# Redesigning a minibinder against an HPt domain-containing protein

The target was an HPt domain-containing protein from Paracoccaceae.

Target sequence: MTDRPNSDVPGSEPELDEKVLIRLFDLAGPEQTIEILDRLIMDLREVQQVLNRARSVDIATLRRQNHTLIGIAGTVGAAPLHRLALEAGRLLREGPEPGAEAVVAGLRPMVDRLISSLIAMRAGR

Starting binder sequence: MSKEDLDRLLARVIRMFLRFRRGELDEEEADILEEMLDELLEEAEDEVDIALARYMRDVVRRRRRR

Predicted complex (target, then binder):
Amino acid sequence: MTDRPNSDVPGSEPELDEKVLIRLFDLAGPEQTIEILDRLIMDLREVQQVLNRARSVDIATLRRQNHTLIGIAGTVGAAPLHRLALEAGRLLREGPEPGAEAVVAGLRPMVDRLISSLIAMRAGR
Amino acid sequence: MSKEDLDRLLARVIRMFLRFRRGELDEEEADILEEMLDELLEEAEDEVDIALARYMRDVVRRRRRR
């Protein structure tokens, strides 16, 4: 089996795409933007809780939360997380395929960092 | 659809989505929100708009399917 592409690009990790925030601010103003951020953080904490128990949670729950993660990561421009969540989704689709556990475990630190980034972004408002 | 029309649609969708998240929409209003999200995804070309619309539609669909 081929390995996943090695990401040697040093600038790809700190991706919160500020374009989403700017777009929300332009369309909805600061109050609704903050509310959307709060909902995103809330949804990510649910994902985080499931990922922390991934070995014991039923697979349907894991797939549902991973699908939510795919949506959030795509929305906020967290490209490496988005790509890994898409990979996890493929490996979980029909039942866990080989490598699913490792990919799902890799999501945890990325979700932790994204939550921290969104909280910091919210606080700086 | 014009860029201005798309912006207005997206702004309306965001407002209804937040009402949905707060539990303030009835089933008919939630149906309307899903229809507006479908229209938005047909018309949007900007990747940020597409990503926002997909996120909101996924959340709405998942929470309605308990």

All structures and outcomes here were computed, and none was measured in the laboratory.

## Binder helices 1 and 3

Round 1 combined D7E, A11L, L18K and A51M, and came out far behind the starting design in the prediction. The variant could not be placed reliably on the target. Binder Leu18 had rested against target Gln32, Glu35 and Ile36, where a charged lysine may fit poorly, but any of the four changes could have been responsible.

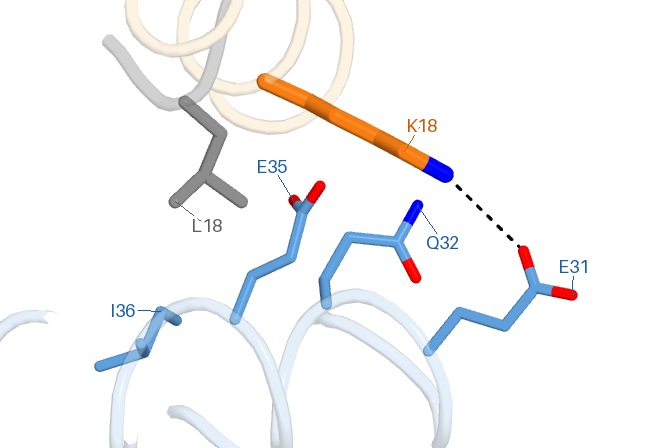
L18K beside target Gln32, Glu35 and Ile36, with the old side chain in gray, the new one in orange and target residues in blue. The close-ups each come from a single predicted structure, whose polar contacts are dashed; the text goes by what most predictions agree on, which may be fewer bonds.

In round 2, D26T and V48A were predicted to impair binding. Binder loop position 26 made no lasting contact either way. Binder Val48 had reached target Val20 and Arg23, whereas the shorter alanine reached only Val20. The salt bridge from binder Arg63 to target Asp43 also disappeared.

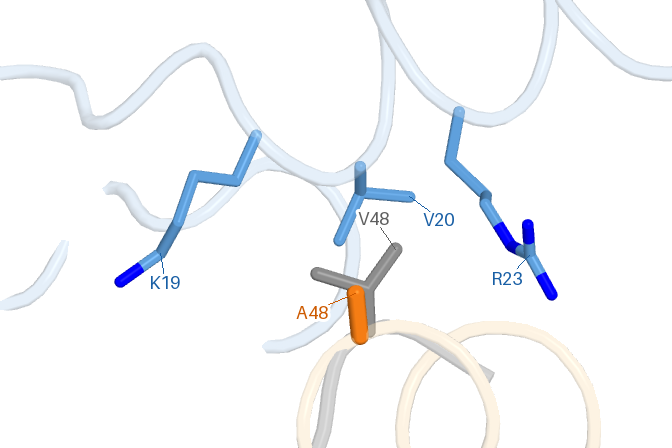
V48A near target Lys19, Val20 and Arg23.

Round 3 tried V59I alone, and predicted affinity was lower. The binder's valine had grazed target Asp43, while isoleucine made no consistent contact, and binder Arg63 again lost its bridge to Asp43. Why one added carbon did this was unclear.

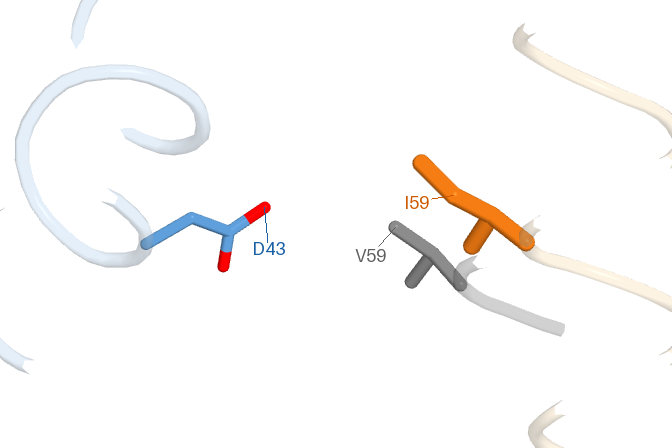
V59I near target Asp43.

With F17Y in round 4, predicted binding was much stronger. The binder's phenylalanine had no persistent contact, but tyrosine lay against target Ile36. The added hydroxyl may have helped position the ring, although no hydrogen bond to the target appeared. This variant became the current lead.

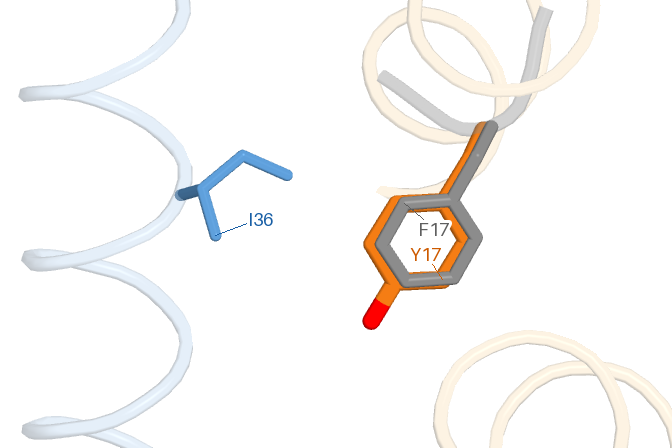
F17Y beside target Ile36.

## Charged contacts and their nonpolar neighbors

Round 5 brought together R21K, R22A, D49E and A51D, which were predicted to destabilize the complex greatly. No dependable binding arrangement emerged. Binder Arg21, Arg22 and Asp49 had formed salt bridges with target Asp43, Glu35 and Arg23, respectively. The changes put all three at risk and added a charge where binder Ala51 had met target Thr75.

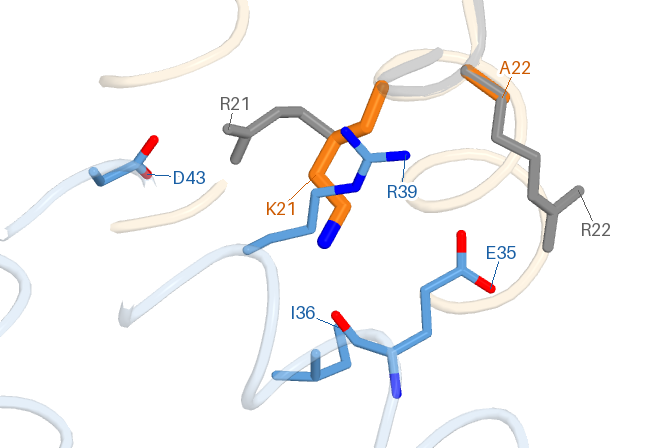
R21K and R22A overlaid on the lead's pose, near target Glu35, Arg39 and Asp43.

R62W, in round 6, left predicted affinity about the same, so the current lead stayed. Binder Arg62 had hydrogen-bonded to target Thr68, whereas tryptophan leaned against target Arg64. The new contact may have offset the lost one.

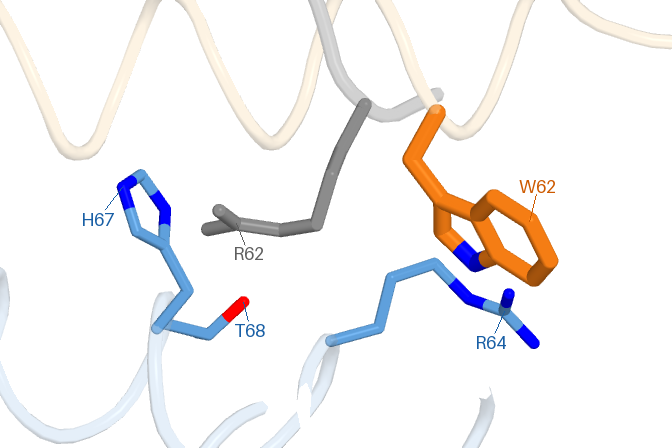
R62W near target Arg64, His67 and Thr68.

Round 7 paired I14V with V48A and came out behind in the prediction. Shortening binder Ile14 kept its contact with target Ile36 but lost Leu27, and binder Ala48 again fell short of target Arg23. Binder Tyr17 also left target Ile36. Together, the smaller side chains probably filled the interface less well.

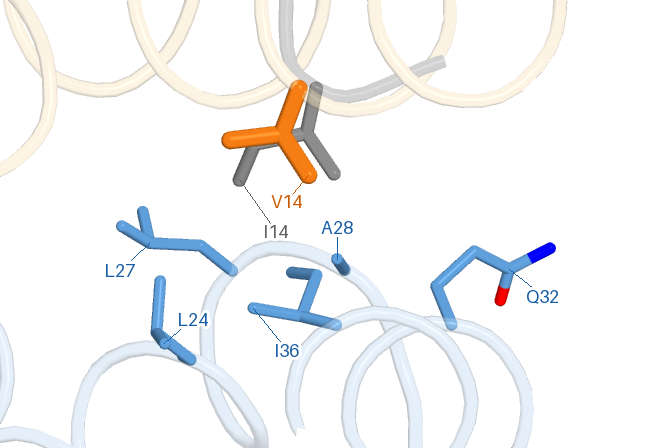
I14V near target Leu27, Ala28 and Ile36.

After L18V and R21K in round 8, predicted binding was much weaker. Binder Val18 touched the same three target residues as leucine. Binder Lys21 remained near the like charge of target Arg39 but lost the salt bridge to Asp43. Arginine's longer reach and broader charged group may have mattered, though a poorer fit of valine could not be excluded.

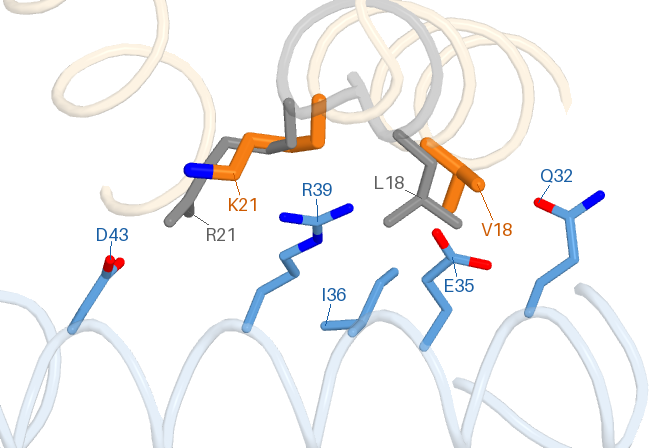
L18V and R21K near target Gln32, Glu35, Ile36, Arg39 and Asp43.

Round 9 introduced I14K and Y55L, and predicted affinity fell sharply. The prediction found no reliable way to seat this binder. Lysine brought a charge to a position facing nonpolar target Leu27 and Ile36. Binder Tyr55 had contacted target Leu40 and Ile72 while hydrogen-bonding to Asp43, a double role that leucine could not fill.

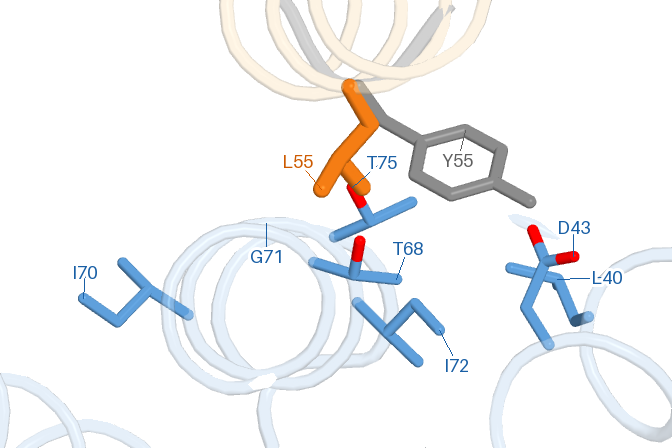
Y55L overlaid on the lead's pose, near target Leu40, Asp43 and Ile72.

## Helix 3 from Tyr55 to Arg62

In round 10, R57L and V59I were predicted to improve binding, and both entered the current lead. Binder position 57 made no regular contact before or after, and binder Ile59 only brushed target Asp43 and Thr68.

Helix 1 contacts shifted, however. Binder Ile14 traded target Leu27 for Ala28, binder Arg21 gained a backbone hydrogen bond with target Arg39, and binder Arg22 settled against target Glu35, while binder Tyr17 lost target Ile36. Since V59I alone had fallen behind in round 3, the gain may have depended on Leu57 or the Tyr17 background, perhaps through the binder's own packing.

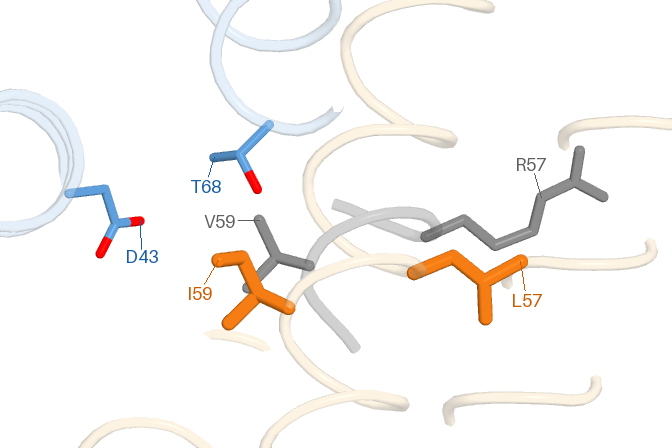
V59I and R57L, with target Asp43 and Thr68.

Round 11 combined R15A with R62W, and predicted binding was weaker. Binder Ala15 skimmed target Gln32, where arginine had made no stable contact, and binder Trp62 again exchanged target Thr68 for Arg64. Binder Val48 and Leu52 gained contacts, but binder Ile14, Arg21 and Ala51 each lost one. R62W had been neutral earlier, which cast suspicion on R15A, although the lead had since changed.

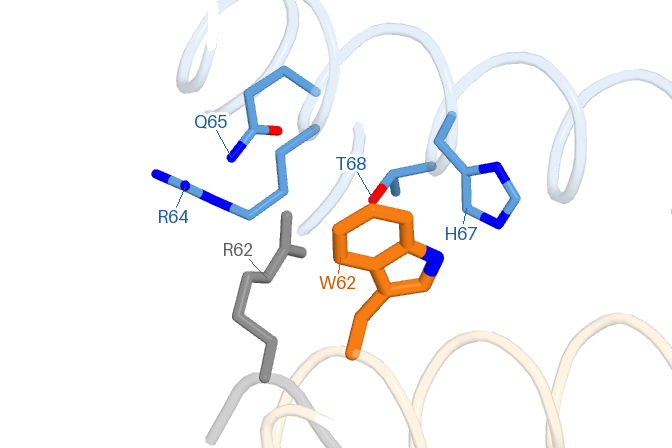
R62W near target Arg64, Gln65, His67 and Thr68.

L10Q and Y55L, in round 12, came out far behind in the prediction, which left the binder's placement uncertain. Polar glutamine replaced a leucine that had covered target Leu27. Binder Tyr55 had by then spanned target Leu40, Asp43, Thr68, Gly71 and Ile72, and leucine offered neither its broad ring nor its hydroxyl.

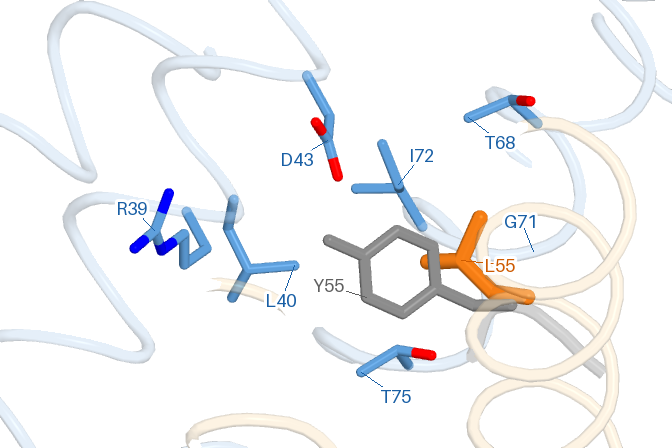
Y55L overlaid on the lead's pose, near target Leu40, Asp43, Thr68, Gly71 and Ile72.

Round 13 tested L10V with R62W, and predicted affinity was essentially unchanged, so neither was adopted. Binder Val10 still met target Leu27, suggesting that a smaller nonpolar residue sufficed, and binder Trp62 made its familiar exchange. Binder Ile14 gained target Leu24 and binder Asp58 hydrogen-bonded to target His67, while binder Arg21 lost its backbone bond with target Arg39.

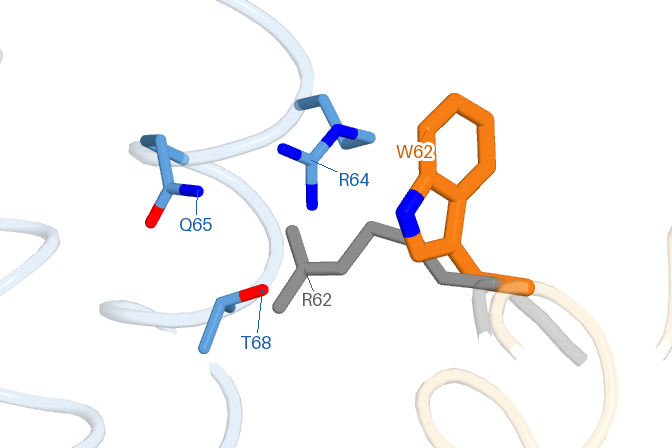
R62W near target Arg64, Gln65 and Thr68.

## The patches around Leu10, Leu18 and Tyr55

In round 14, L18R and I59V were predicted to impair binding severely. No trustworthy complex was obtained. Reverting binder position 59 restored a valine that earlier leads had carried, making the bulky, charged Arg18 the likelier cause. It may have been hard to accommodate against target Ile36, even with acidic Glu35 nearby.

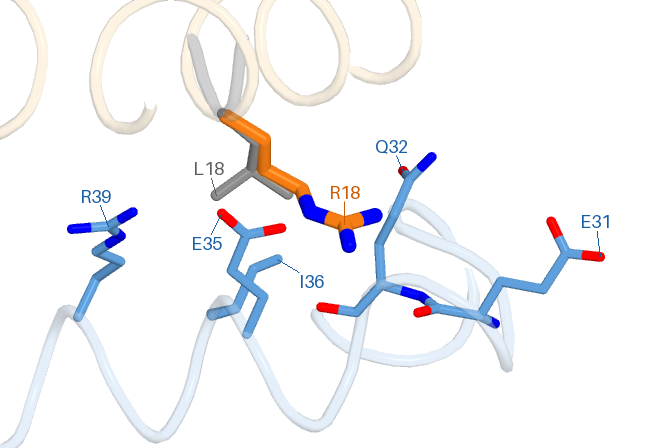
L18R overlaid on the lead's pose, near target Gln32, Glu35 and Ile36.

Round 15 made four changes, R21M, R22P, V48I and Y55W, and predicted affinity was far lower. Binder Met21 and Pro22 lost the salt bridges to target Asp43 and Glu35, and proline may also have strained helix 1. Binder Trp55 retained target Leu40, Gly71 and Ile72 and added Thr75, but lacked tyrosine's hydrogen bond to Asp43. Binder Ile48 reached more of the target, adding Lys19 and Arg23. Extra packing apparently could not offset the lost polar contacts.

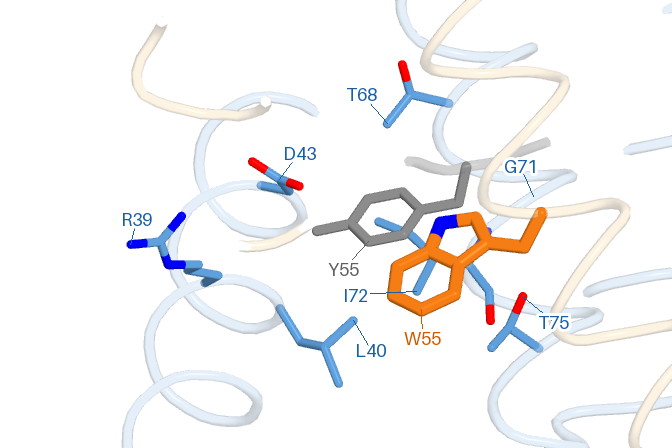
Y55W near target Leu40, Asp43, Gly71, Ile72 and Thr75.

For round 16 the changes were D5E, L10V, A11S and R54G, which together were predicted to stabilize the complex. All four joined the current lead. Binder Ala11 had only grazed target Leu27, whereas serine hydrogen-bonded to its backbone. Binder Val10 kept contact with that leucine and binder Ile14 regained it, though binder Leu52 lost target Leu24. Binder positions 5 and 54 had no sustained contacts. The new hydrogen bond was a plausible contributor, but serine was never tested alone.

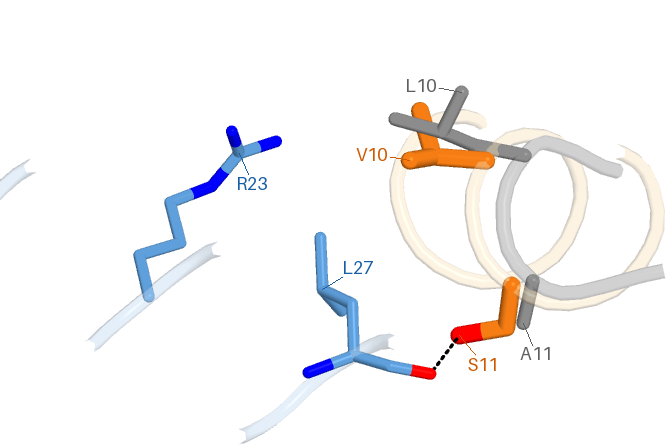
L10V and A11S near target Arg23 and Leu27.

With L18R and L52V in round 17, predicted binding became much weaker. The binder's position could not be resolved with confidence. Arginine again replaced the leucine facing target Ile36. Binder Leu52 had nestled against target Thr75, with a backbone hydrogen bond, and the shorter, less helix-friendly valine may have disturbed that fit.

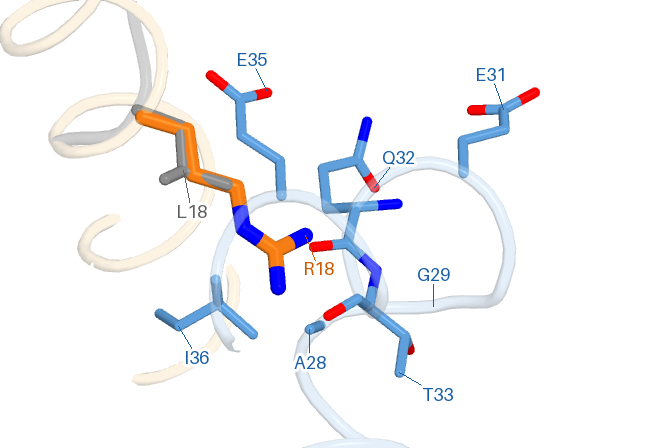
L18R overlaid on the lead's pose, near target Gln32, Glu35 and Ile36.

Round 18 combined L18V, R21Q, Y55T and R62Y, and finished far behind in the prediction. It too lacked a credible bound arrangement. Binder Gln21 had no charge to pair with target Asp43, and binder Thr55 was probably too short to reach it. With positions 18 and 62 also altered, the loss could not be assigned to one change.

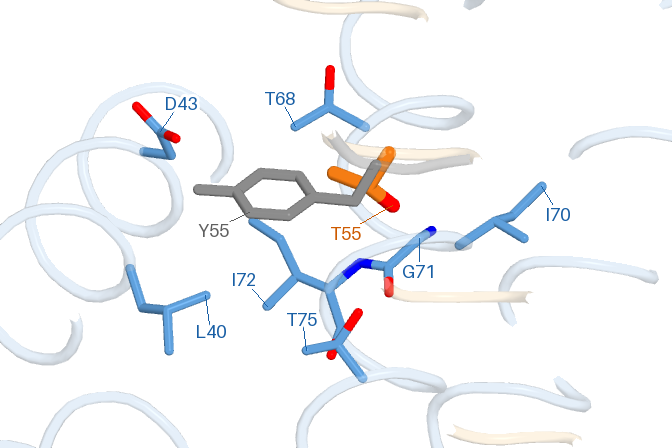
Y55T overlaid on the lead's pose, near target Leu40, Asp43, Thr68 and Ile72.

## The whole interface

The best design came from round 16 and carried D5E, L10V, A11S, F17Y, R54G, R57L and V59I. Its interface was confidently modelled, and its predicted binding was much stronger than that of the starting design.

Final binder sequence: MSKEELDRLVSRVIRMYLRFRRGELDEEEADILEEMLDELLEEAEDEVDIALAGYMLDIVRRRRRR

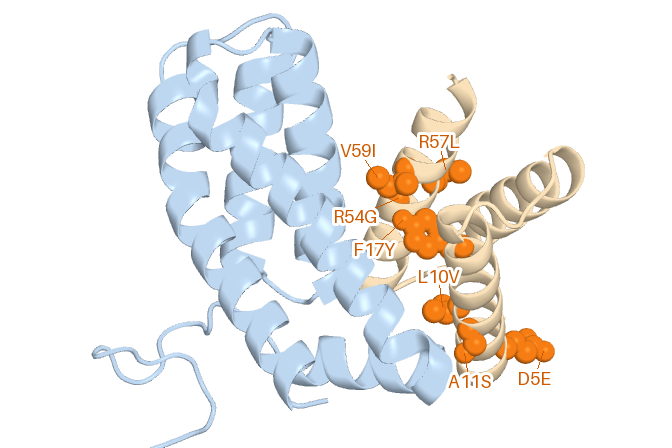
The final complex, with the target in pale blue, the binder in pale orange and side chains that differ from the start as orange spheres.

On binder helix 1, the predictions favored nonpolar residues at positions 10 and 14 against target Leu27, with serine at 11 able to bond to its backbone. They favored Leu18 against target Ile36, and Arg21 and Arg22 paired with target Asp43 and Glu35. Tyr17 gave the clearest gain from a single change, although its direct contact did not persist.

On binder helix 3, they favored Val48 against target Val20, Asp49 opposite target Arg23, and Ala51 and Leu52 at target Thr75. Tyr55 supplied both a ring for the surface around target Leu40 and Ile72 and a hydroxyl for Asp43. Binder position 62 was more permissive, tolerating arginine or tryptophan.

Every variant that replaced binder Leu18, Arg21 or Tyr55 fell far behind, though always with other changes present. The predictions thus favored keeping those three, and avoiding shortened side chains at binder positions 14 and 48, new charges against nonpolar target patches, and the loss of polar partners for target Asp43.